The target was 7,8-dihydroneopterin aldolase from Bacteroidales bacterium.

Target sequence: MKILQSCIQLNEMVFFAYHGVASQETKVGNLFTINLTIETALEPAAKSDLVKDTINYATLYQVIKKEMDIPSKLLENVCYRVAKRILKEFPQIERLTISLAKQNPPMGADILSAAVELIVSQ

Starting minibinder sequence: NPDYNLSPRAQRILRRAIRANGGSRRARAIVKAIQDDEALTEEFARLREEDPEAFERFNAAMVDAFRRD

All structures and binding outcomes here were computed, and none was measured experimentally.

## Candidate 1: T41Y, R48Y

T41Y and R48Y, both in helix 3, sharply reduced predicted binding relative to the starting design, which remained the incumbent. Binder T41 had rested against target Q24 and K27, while R48 had met target Y18 and hydrogen-bonded to the backbone of T26 and K27. The candidate could not be placed reliably, so neither tyrosine's role could be judged.

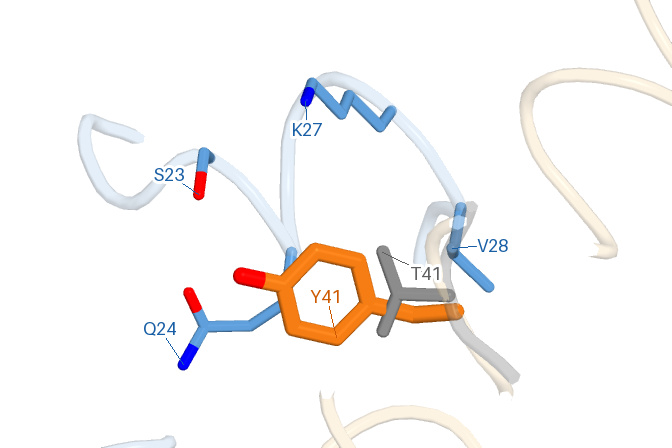
T41Y beside target S23, Q24, K27 and V28, with the old side chain gray, the new one orange and target residues blue. Dashes in these pictures mark polar contacts in a single prediction; some don't hold up in repeat predictions, and the text doesn't count them.

## Candidate 2: V31F, T41V, F44A, A45V

V31F in helix 2, with T41V, F44A and A45V in helix 3, was expected to hurt badly and was dropped. F31 kept target F16 and N30 but traded L31 for G29. A44 still reached target V28 and V45 met K27, but V41 only grazed the surface. Binder I34, Q35 and E42 also lost contacts, suggesting that the redistributed bulk disturbed the fit around target Q24 to V28.

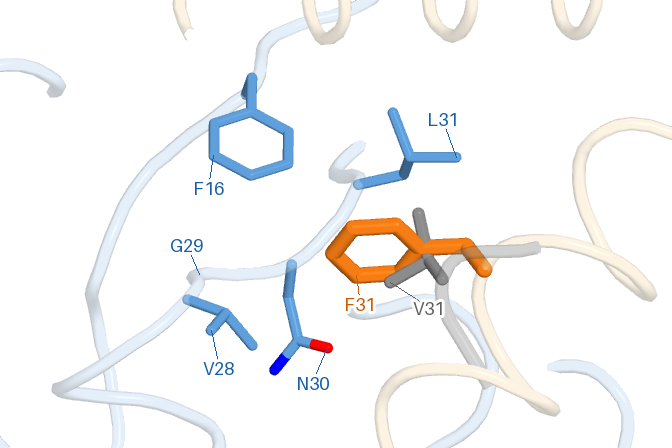
V31F with target F16, V28, G29, N30 and L31.

## Candidate 3: R26K, K32R, A39E, F55H

R26K, K32R, A39E and F55H improved predicted binding, and all were carried forward. In helix 2, R32 hydrogen-bonded to target N104, which lysine had only brushed. In helix 4, H55 gave up target V28 but added a hydrogen bond to Y18, something phenylalanine could not offer. Binder K26 and E39 had no lasting target contact. The new bonds plausibly outweighed backbone bonds lost by binder R28 and R48, though no edit was isolated.

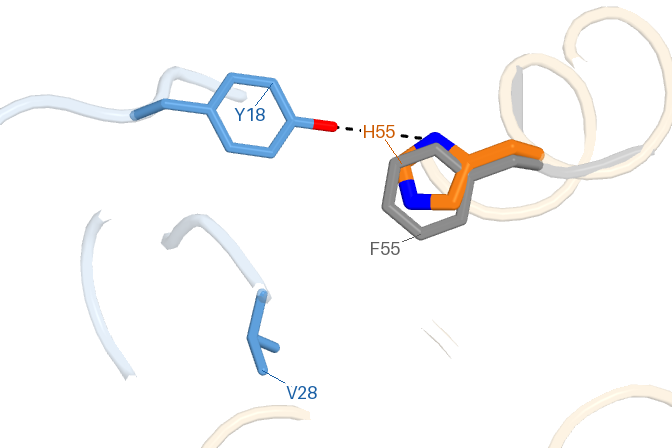
F55H with target Y18 and V28.

## Candidate 4: N59T

N59T, in helix 4, was expected to help and joined the incumbent. Threonine stayed against target F16 but gave up asparagine's hydrogen bond to Y18, and binder H55 stopped packing against that tyrosine. A compact, less polar side chain may have suited the F16 ring, but the contacts alone did not explain the gain.

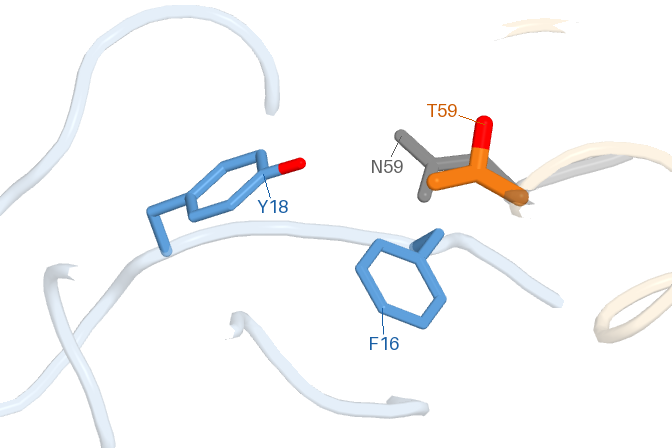
N59T with target F16 and Y18.

## Candidate 5: E42R, D69E

With E42R in helix 3 and D69E at the C-terminus, predicted binding improved, making this the incumbent. The salt bridge from E42 to target K27 disappeared, and neither new residue engaged the target consistently. Binder F44 regained target V28, while R28 lost its hydrogen bond to target Q103 and M62 left target F16. The cause of the gain was unclear, but the salt bridge appeared dispensable.

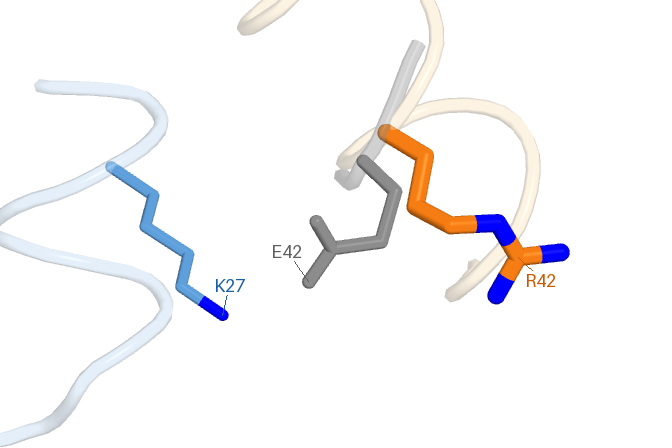
E42R with target K27.

## Candidate 6: V63Y

V63Y alone greatly reduced predicted binding and was rejected. From helix 4, valine had fitted against target V14 and F16. No dependable placement emerged with tyrosine, so an oversized ring at this hydrophobic patch was only a likely explanation.

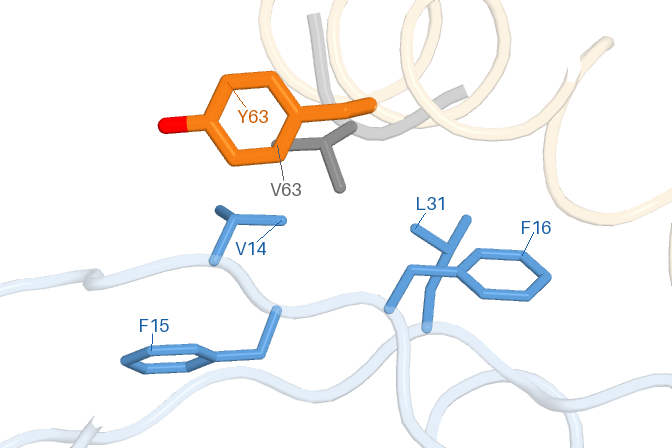
V63Y with target V14, F15, F16 and L31.

## Candidate 7: F44V, R48H, M62R, V63L

F44V, R48H, M62R and V63L were together expected to hurt severely, and the incumbent stood. Binder F44 had covered target V28, R48 target Y18, and V63 target V14 and F16, while M62 had skimmed target L31. Shorter helix 3 side chains and a new charge near a hydrophobic surface could both have mattered, but the modelled complex was too uncertain to tell.

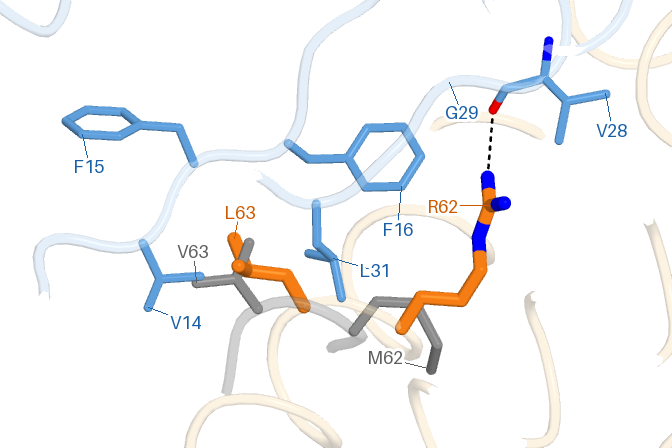
V63L and M62R with target V14, F15, F16, V28, G29 and L31.

## Candidate 8: A27Y

A27Y, in helix 2, caused a large fall in predicted binding and was discarded. Alanine had scarcely reached target L31, whereas tyrosine lay against both L31 and Q103. However, binder R28 lost target Q103, and V31 lost target F16 and N30. The ring seemed to win its contacts by displacing more useful neighbors.

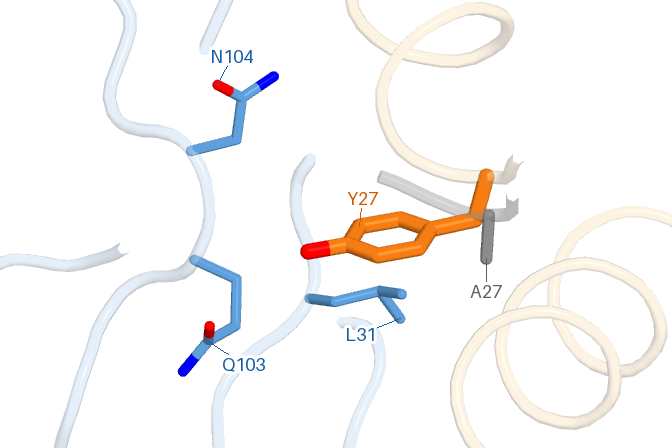
A27Y with target L31, Q103 and N104.

## Candidate 9: R32F, R48E

R32F with R48E left predicted binding much reduced, so neither was kept. In the incumbent, R32 hydrogen-bonded to target N104 and the backbone of N104 and P105, and lay against P106. Phenylalanine, with no side-chain donors, merely brushed N104. Meanwhile E48 fell away from target Y18. Either loss could have contributed.

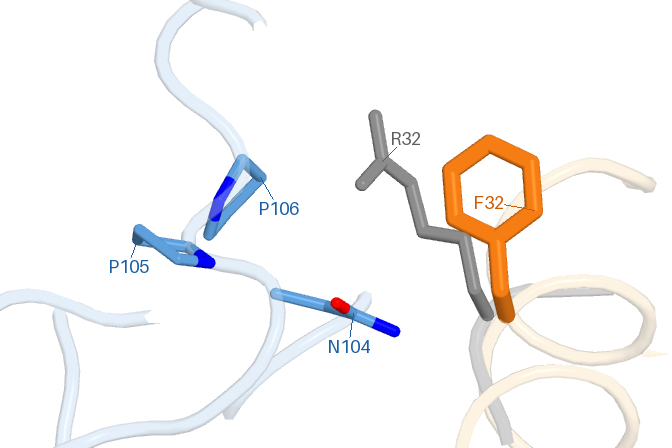
R32F with target N104, P105 and P106.

## Candidate 10: A27R, R32W, F44N, T59I

The combination of A27R, R32W, F44N and T59I was expected to hurt greatly and was set aside. R27 formed a salt bridge with target E12, N44 hydrogen-bonded to the backbone of target V28, and I59 kept target F16. Yet W32 hardly reached target N104, the binder shifted, and its V31 moved from target F16 and N30 to Q103 and N104. The new polar contacts apparently could not make up for the original arrangement.

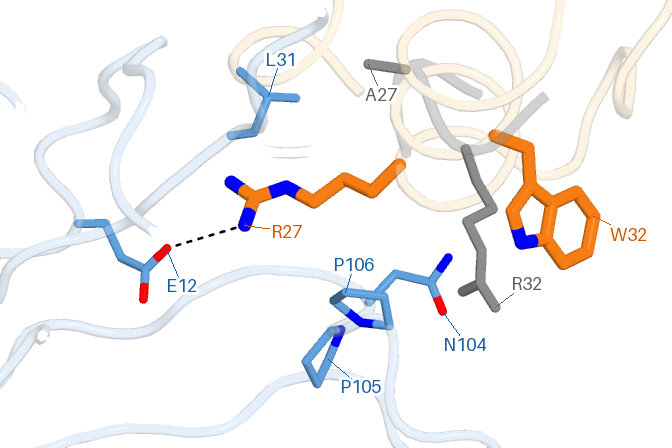
R32W and A27R with target E12, L31, N104, P105 and P106.

## Candidate 11: R32H, F44M

After R32H and F44M, predicted binding dropped steeply, and the incumbent was retained. M44 preserved contact with target V28, but the shorter H32 lost hold of the target's N104 to P106 loop. The binder moved, bringing its Y4 onto target P106 and taking V31 off target F16 and N30. Losing arginine's reach was a plausible cause, although F44M could not be excluded.

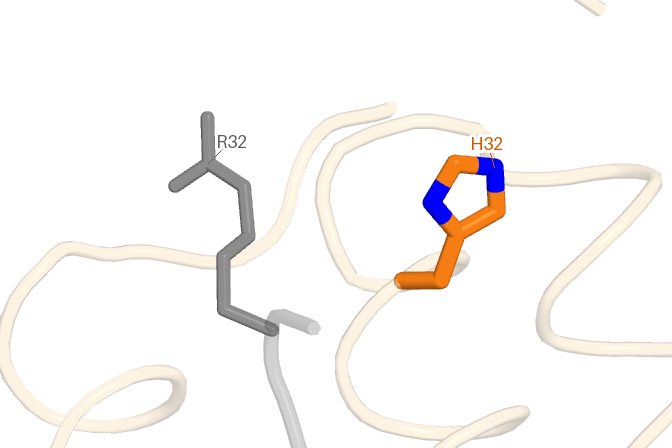
R32H, with the earlier binder superimposed on the new pose.

## Candidate 12: T41F

T41F, in helix 3, reduced predicted binding and was not adopted. Phenylalanine kept target K27 and V28 and added S23 and Q24, while binder R48 gained a bond to the backbone of target T26. In helix 2, however, V31 lost target N30 and R32 lost its bonds to the target backbone. Extra bulk on one helix may have levered the other out of position.

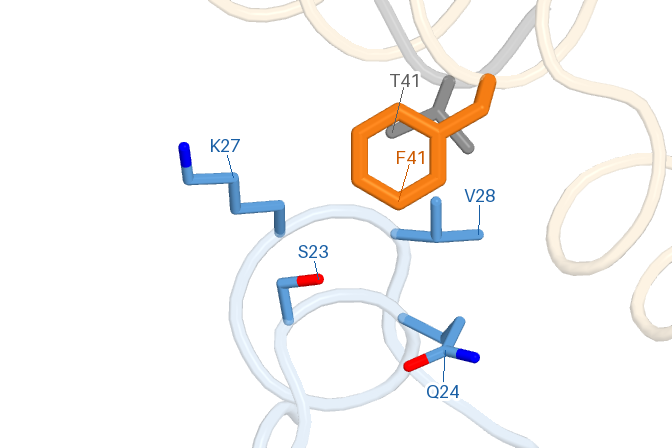
T41F with target S23, Q24, K27 and V28.

## Candidate 13: F44Q, M62A, V63G, F66M

F44Q, M62A, V63G and F66M were expected to hurt heavily, and none was carried forward. Binder F44, V63 and F66 had between them covered target V14, F16, V28, L31 and Q103. The edits removed much of that nonpolar bulk, and glycine may have destabilized helix 4. Without a trustworthy model of the complex, both explanations remained tentative.

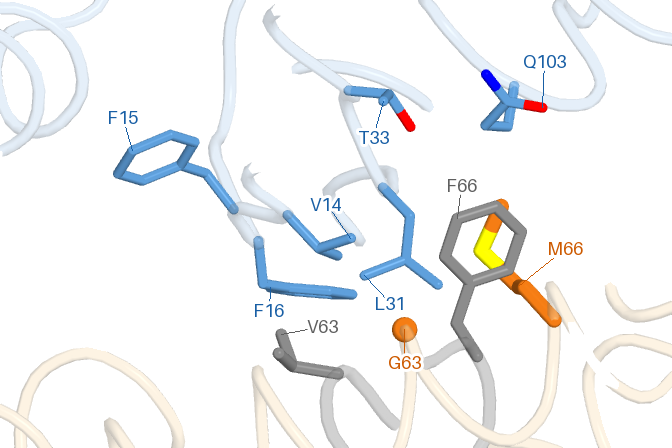
F66M and V63G with target V14, F15, F16, L31, T33 and Q103.

## Candidate 14: F44W, R48E, M62F, V63L

F44W, R48E, M62F and V63L strongly reduced predicted binding, leaving the incumbent in place. W44, F62 and L63 all pressed against target F16, and W44 also bonded to the backbone of target V28. Binder V31 lost F16, H55 lost its hydrogen bond to target Y18, and E48 only skimmed that ring. Crowding around F16 and a looser hold on Y18 were both credible causes.

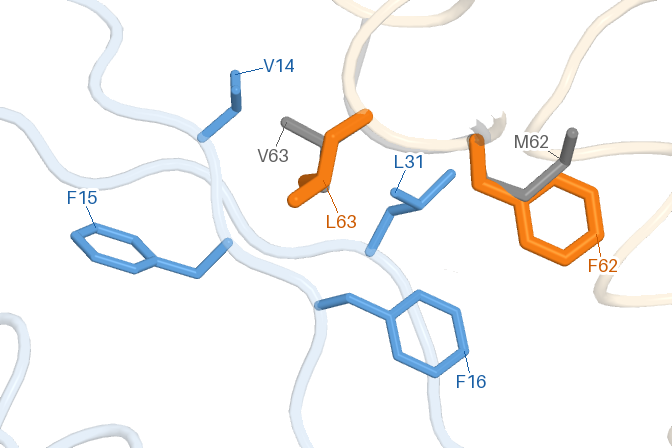
V63L and M62F with target V14, F15, F16 and L31.

## Candidate 15: V31S, F66Y

Pairing V31S with F66Y was expected to hurt badly, and the pair was rejected. Y66 kept phenylalanine's contacts with target V14, L31 and Q103 and added a hydrogen bond to Q103. Small, polar S31 lost valine's packing against target F16, N30 and L31, and neighboring binder R32 lost its bonds to target N104. The contacts pointed toward V31S, but it was not tested alone.

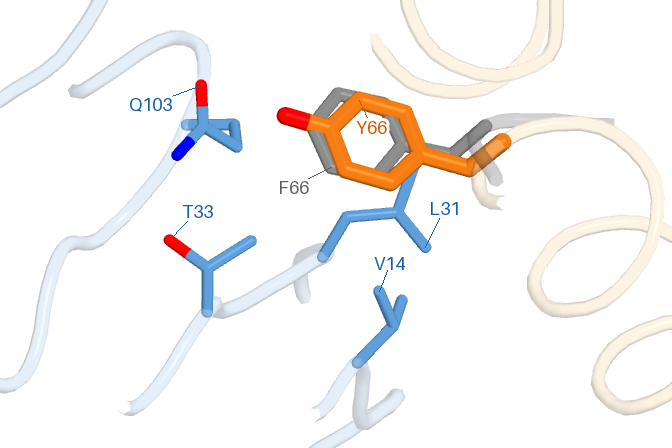
F66Y with target V14, L31, T33 and Q103.

## Candidate 16: R32K, T41A

R32K and T41A reduced predicted binding and were not kept. Lysine preserved the charge but only grazed target N104, suggesting that arginine's branched hydrogen-bonding group mattered more than charge. Alanine gave up target K27 and scarcely met V28, and binder V31 lost target F16. The effects of the two edits could not be separated.

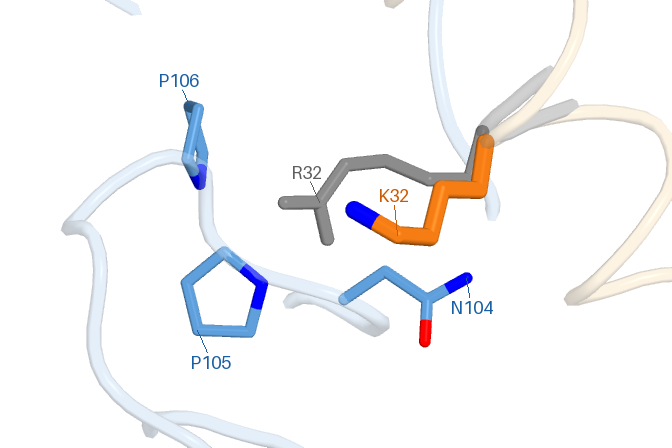
R32K with target N104, P105 and P106.

## The final design and what the predictions favored

Candidate 5 was the best overall, with predicted binding greatly improved over the start and a confidently modelled interface. It carried R26K, K32R, A39E, E42R, F55H, N59T and D69E.

Final sequence: NPDYNLSPRAQRILRRAIRANGGSRKARAIVRAIQDDEELTREFARLREEDPEAHERFTAAMVDAFRRE

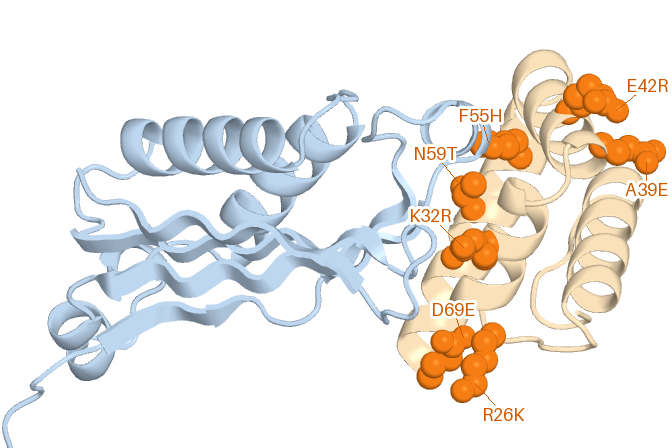
The final complex, with the target pale blue, the binder pale orange and side chains that differ from the start as orange spheres.

The predictions favored compact side chains against the target's strands: binder V31 on target F16, N30 and L31, T59 on target F16, and V63 on target V14 and F16. Beside them, the aromatic binder F66 covered target V14, L31 and Q103. Binder I34, Q35, T41 and F44 gathered around target V28.

Among polar contacts, the favored designs used arginine at binder position 32 to hydrogen-bond with the target's N104 to P106 loop, with R28 packed nearby. Target Y18 was held by a hydrogen-bonding H55 and the long side chain of R48. Every candidate that replaced binder V31, R32, F44 or R48 had reduced predicted binding, though always alongside other edits.

The clearest thing to avoid was aromatic bulk at binder positions 27, 41 and 63, each expected to hurt on its own. A salt bridge to target K27 did not appear necessary, and added contacts did not improve predicted binding when they came at the expense of those made by binder V31 or R32.